Q: The target is bacterial small ribosomal subunit protein uS9: MAVQYYEGIGRRKCATARVRILSGSGNFIVNDKNLGDYFTRFGDQETILAPFDATGETRSQYDVSVLVNGGGVTGQTDAVQLGLARAFVKMNSDYISVLRKAKLVTRDPRVKERKKPGLKRARKAPTYTKR

The starting design is a 90-residue minibinder: PEEEFEHEEEEMRQEIIELGEIVLEKIEEAGDQDKARELILFFFEMAWEDIIDEAAAMGIEDYDSVEDFLKDMSYEELLEFFEELLEIIQ

Where do they meet?

A: Binder helices 1 and 2 cover a site rich in positive charge. Their acidic side chains pair with target residues including R11, R12, R18, R86, K90 and R100, while nonpolar ones rest against target I9, L82, V89 and I96. All structures and outcomes here are computed predictions, unverified by measurement.

Q: Call the best design so far the reference. Is A57N, in helix 2, a downgrade from it?

A: No, it is predicted to be a lateral move. Alanine only grazes target A122, and asparagine finds no lasting partner, though the pose shifts. The reference stays.

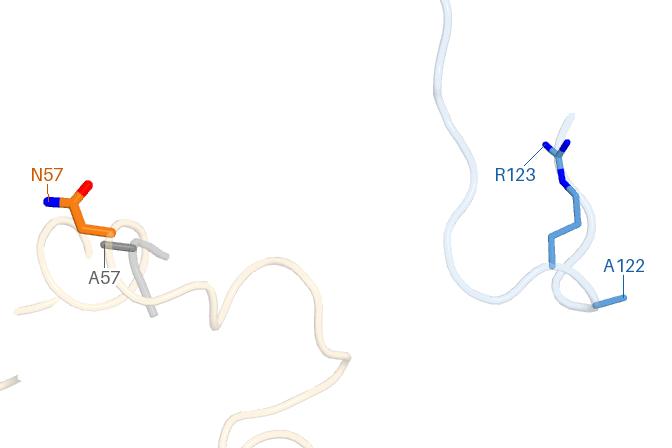
A57N near target A122 and R123, with the old side chain gray, the new one orange and target residues blue. Only one of the repeated predictions is pictured each time, with dashes for its possible hydrogen bonds; a bond that most other predictions lack is treated as absent in the text.

Q: Briefly: E15F, in helix 1, and binding?

A: It greatly impairs predicted binding and is dropped. Glutamate hydrogen-bonds to the target's I9 backbone and forms a salt bridge with its K90. Phenylalanine covers the same patch but can make neither bond, which probably explains the loss.

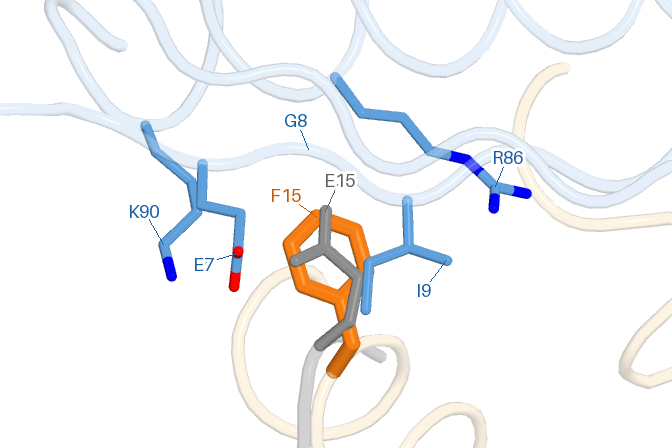
E15F beside target G8, I9, R86 and K90.

Q: Does E2P, in the N-terminal loop, gain or lose affinity?

A: It gains predicted affinity and joins the reference. Glutamate has no stable contact, whereas proline lies against target R18, R20 and S65 to L67. The pose shifts, binder E3 bonds to target R18 and R20, and binder F5 reaches target I9. Proline's rigidity may help settle the loop.

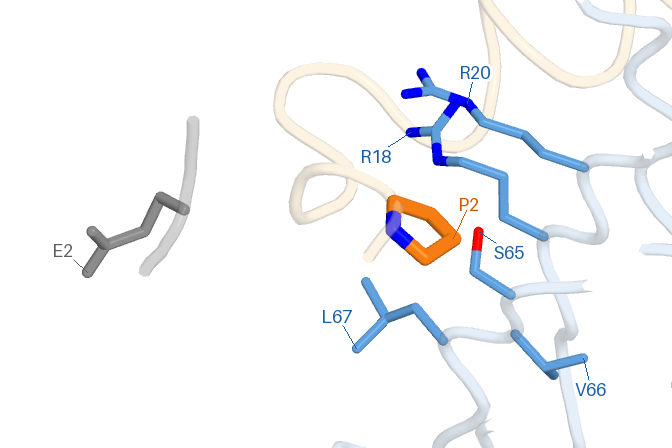
E2P near target R18, R20 and L67, with the old binder laid onto the new pose.

Q: Do E15D and the helix 2 edit M46Q leave the target bound more firmly?

A: No, far less firmly in the prediction, so neither stays. The shorter aspartate keeps target K90 but loses the I9 backbone bond. Glutamine adds a hydrogen bond to target R86 but gives up methionine's packing against L82, A85 and R86. This step cannot separate their effects.

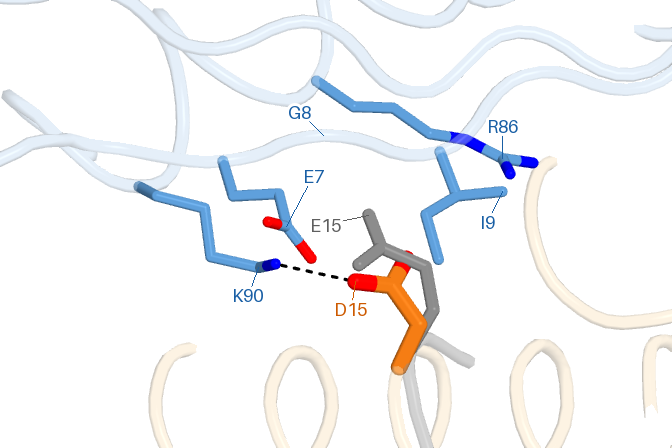
E15D beside target I9, R86 and K90.

Q: Is M46Q with E11D, in helix 1, a downgrade?

A: Yes, a predicted downgrade, and the reference holds. Either acid at position 11 pairs with target R18, while glutamine again leaves target L82 and A85. That casts suspicion on M46Q without isolating it.

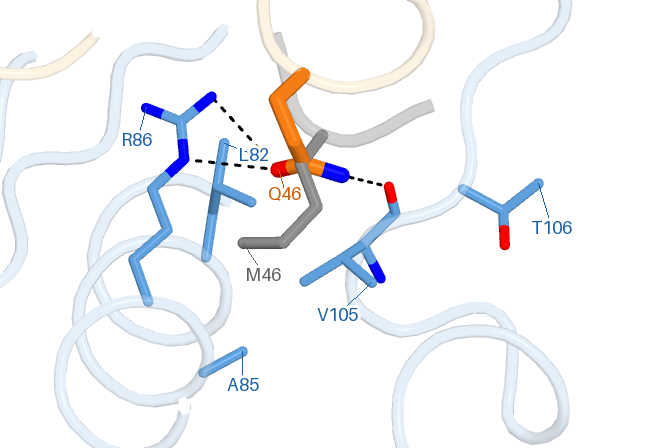
M46Q among target L82, A85, R86 and V105.

Q: What do E11D and the loop edit E4G do to binding?

A: They improve predicted binding, and both carry forward. Each position keeps its bond to target R18, though glycine loses glutamate's contact with target L67. In the shifted pose, binder F5 gains target V68 and N69, and binder W48 gains target P109. Glycine's flexibility may permit this, but neither edit earns sole credit.

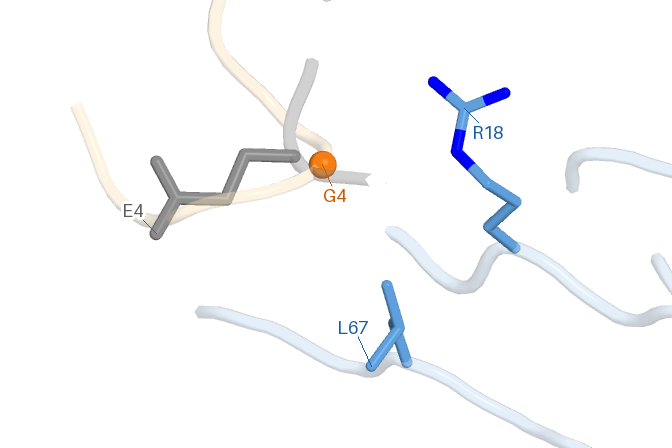
E4G beside target R18 and L67.

Q: On this reference, does E15D with M46Q gain or lose affinity?

A: The pair loses predicted affinity and is set aside. Aspartate now keeps the target's I9 backbone bond and pairs with its R86 and K90. Glutamine still forfeits target L82 and A85, and binder E49 loses its salt bridge to target R12.

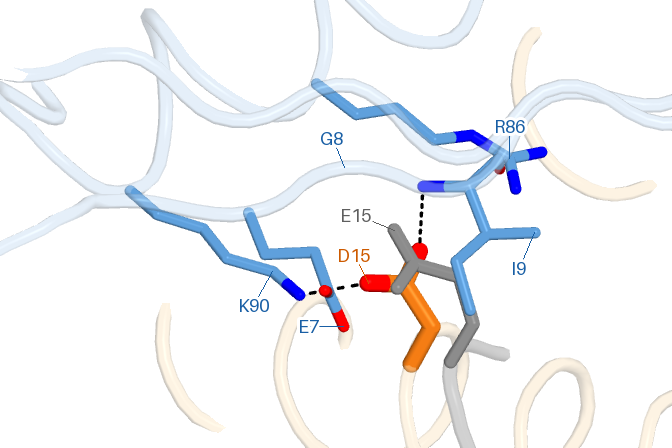
E15D near target G8, I9, R86 and K90.

Q: Does I16T, in helix 1, hold the target more firmly?

A: No, about as firmly by prediction, so the reference stays. Threonine hydrogen-bonds to target R86, which isoleucine only brushes. Binder D50 meanwhile loses salt bridges to target R11 and R86, perhaps cancelling the gain.

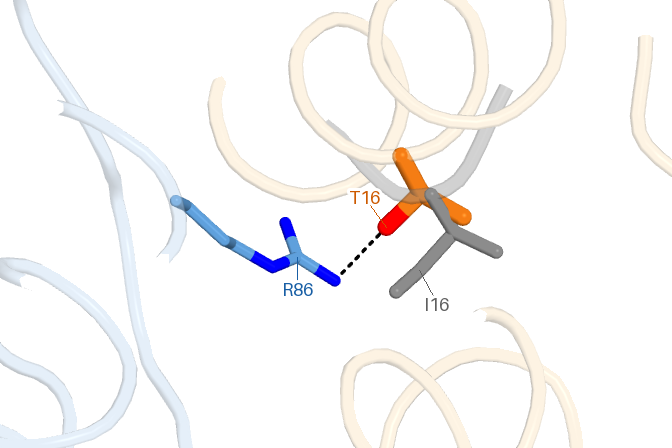
I16T beside target R86.

Q: Is combining E8S in helix 1, E49S in helix 2, D62E in a loop and E87Q in helix 4 a downgrade?

A: Yes, a large predicted downgrade, and none is kept. Position 8 loses target R11 and T16, and position 49 trades its salt bridge with target R12 for a bond to the R11 backbone. Positions 62 and 87 have little or no contact either way, so the serines, which remove acids facing arginines, are the likelier causes.

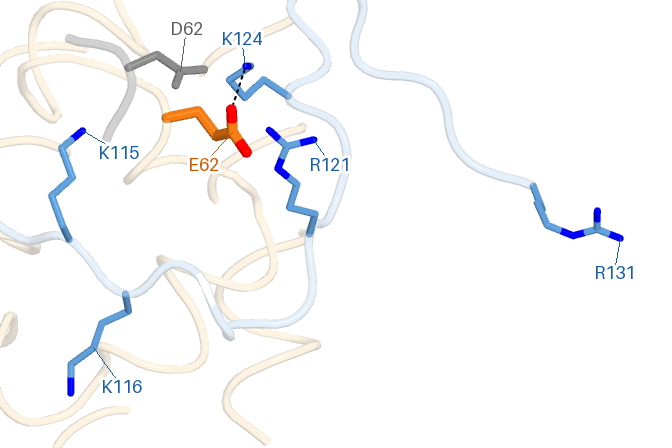
D62E near target K115, K116 and R121.

Q: Briefly: M46Q alone and binding?

A: It impairs predicted binding, so methionine stays. Glutamine gains a hydrogen bond to target R86 and touches V105, but abandons L82 and A85. With the edit isolated, this patch appears to prefer nonpolar packing to an extra polar bond.

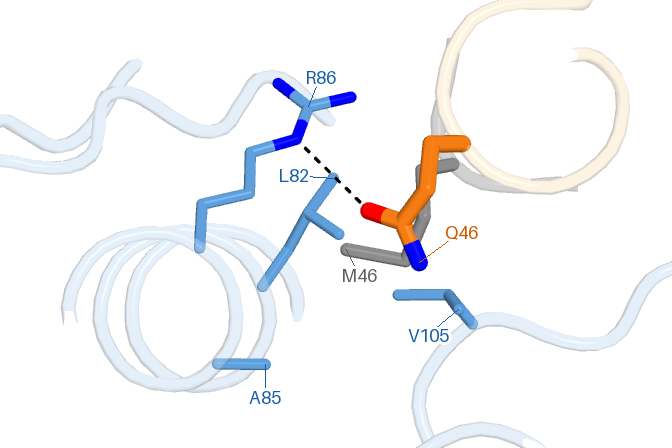
M46Q beside target L82, A85, R86 and V105.

Q: Does L19F in helix 1, with E61Q in the loop after helix 2, gain or lose affinity?

A: Neither; predicted affinity is conserved and the reference stands. Phenylalanine rests on target V89, which leucine only skims, but binder F42 loses that contact. Neutral glutamine gives up a salt bridge to target R114. The changes may offset each other.

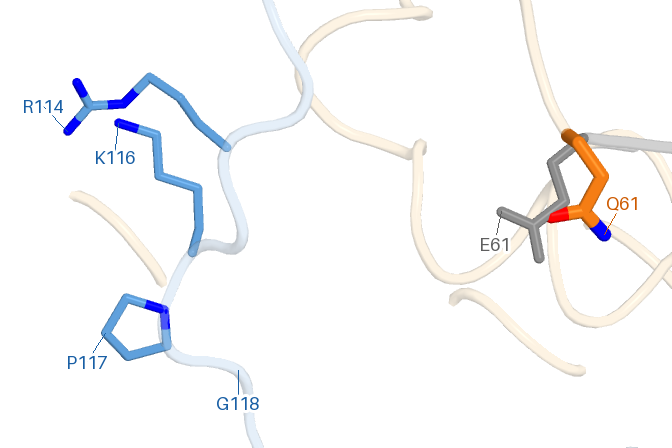
E61Q near target R114 and K116.

Q: Do E15Q, I16E, A57K and the helix 4 edit F81A give a firmer hold?

A: No, a far weaker one is predicted, and all are dropped. Glutamine keeps the target's I9 backbone bond but loses the K90 salt bridge, although binder E16 gains one with target R86. Alanine loses phenylalanine's contact with target Y128, and position 57 stays unengaged. Lost charge at 15 and lost packing at 81 may both contribute.

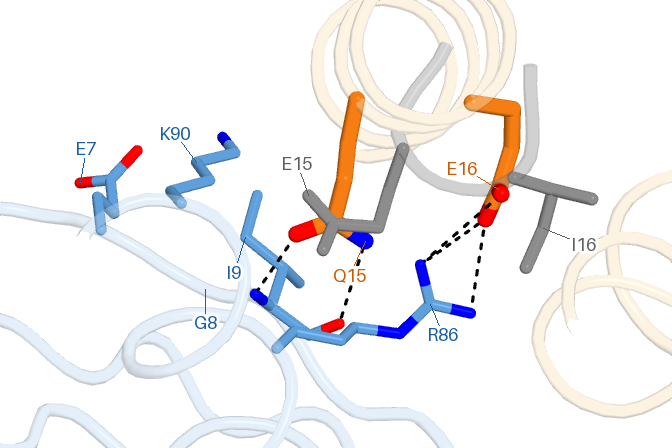
E15Q and I16E beside target I9, R86 and K90.

Q: Should E3D in the N-terminal loop, with F42N in helix 2, count as a downgrade?

A: Yes, a severe one in the prediction, so the reference holds. Either acid at position 3 hardly reaches the target. Phenylalanine spans target V89, I96 and R100; asparagine adds a hydrogen bond to R100 but leaves V89. Binder I22 and L39 also lose contacts there, suggesting that the ring supports a nonpolar cluster.

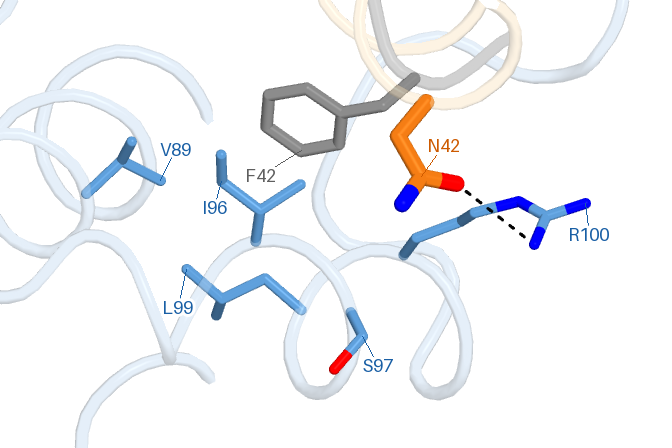
F42N among target V89, I96 and R100.

Q: And binding with E61D plus V66P, in helix 3?

A: Essentially no effect is predicted, and neither is kept. The shorter acid loses the salt bridge to target R114, while proline meets target P109, where valine has no settled contact.

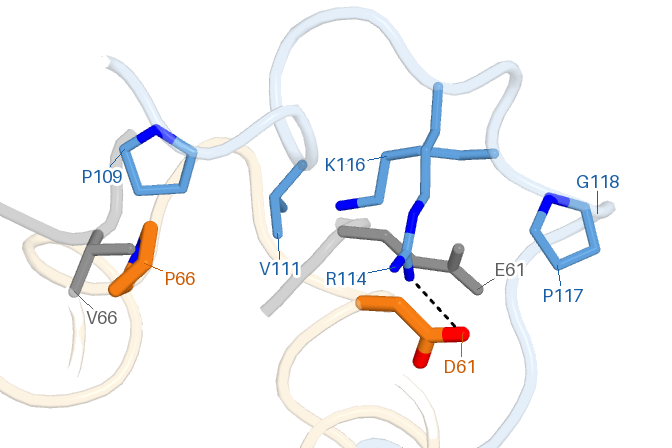
E61D and V66P near target P109, V111 and R114.

Q: Do M12I, E15D, I16T and I27V, all in helix 1, gain or lose affinity?

A: They gain predicted affinity and enter the reference. Isoleucine keeps methionine's contacts with target I9 and R11 and adds target T16. Aspartate retains the target's I9 backbone and K90 bonds and adds a salt bridge to R86, which the new threonine also hydrogen-bonds. Position 27 stays off the interface. No edit can claim the gain alone, but aspartate at 15 can evidently suit a design that keeps M46.

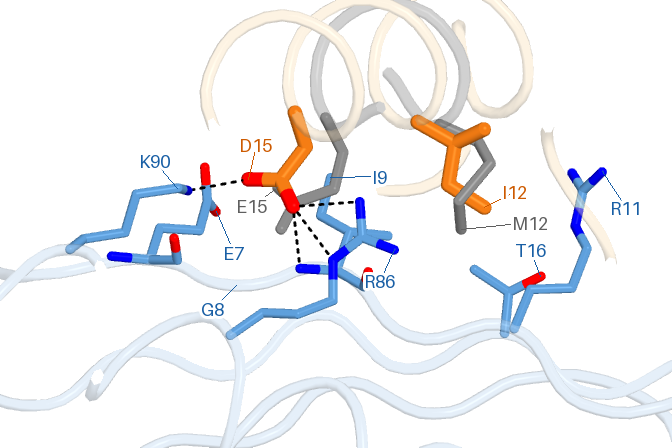
E15D and M12I beside target I9, R11, T16, R86 and K90.

Q: Does I52E in helix 2, with E61D, leave the target bound more firmly?

A: No, about as firmly in the prediction, so the reference stays. Neither residue at 52 engages the target steadily. Position 61 loses its salt bridge, now with target K115, and binder D50 loses its own with target R86, apparently at little cost.

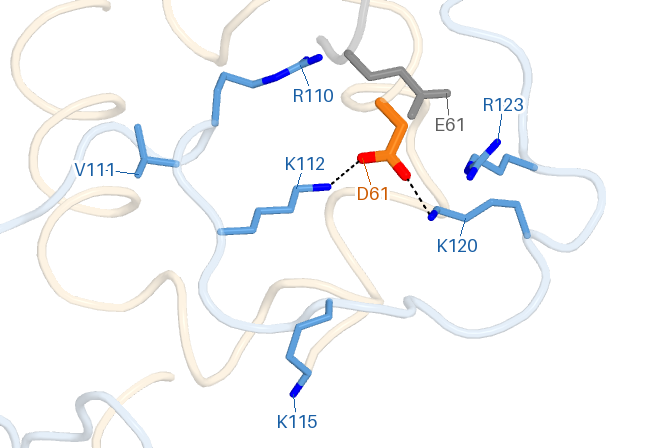
E61D near target K112 and K115.

Q: Which design is best overall?

A: The one carrying E2P, E4G, E11D, M12I, E15D, I16T and I27V, predicted to bind far better than the start: PPEGFEHEEEDIRQDTIELGEIVLEKVEEAGDQDKARELILFFFEMAWEDIIDEAAAMGIEDYDSVEDFLKDMSYEELLEFFEELLEIIQ

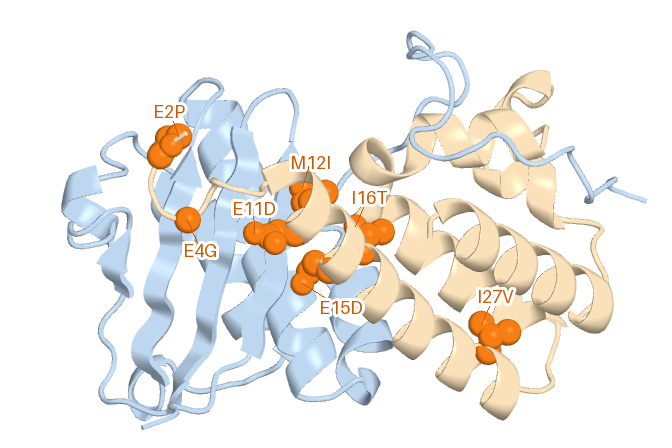
The final complex, with the target pale blue, the binder pale orange and side chains that differ from the start as orange spheres.

Q: What does this target want from a binder?

A: The predictions favor acids surrounding nonpolar anchors. Binder position 15 suits an acid that reaches both the target's I9 backbone and its K90. Acids at 8, 11 and 49 meet target R11, R18 and R12, though their individual worth is unresolved. Methionine at 46 suits the patch around target L82, and phenylalanine at 42 appears to suit target V89 and I96. Proline is favored at 2, while glycine at 4, isoleucine at 12 and threonine at 16 are favored as parts of combinations. Positions 52, 57 and 61 look tolerant.

The predictions argue against phenylalanine at 15 and glutamine at 46 and, less directly, against asparagine at 42 or neutralizing 8, 15 and 49. In these designs, a new hydrogen bond seems a poor trade for a nonpolar anchor.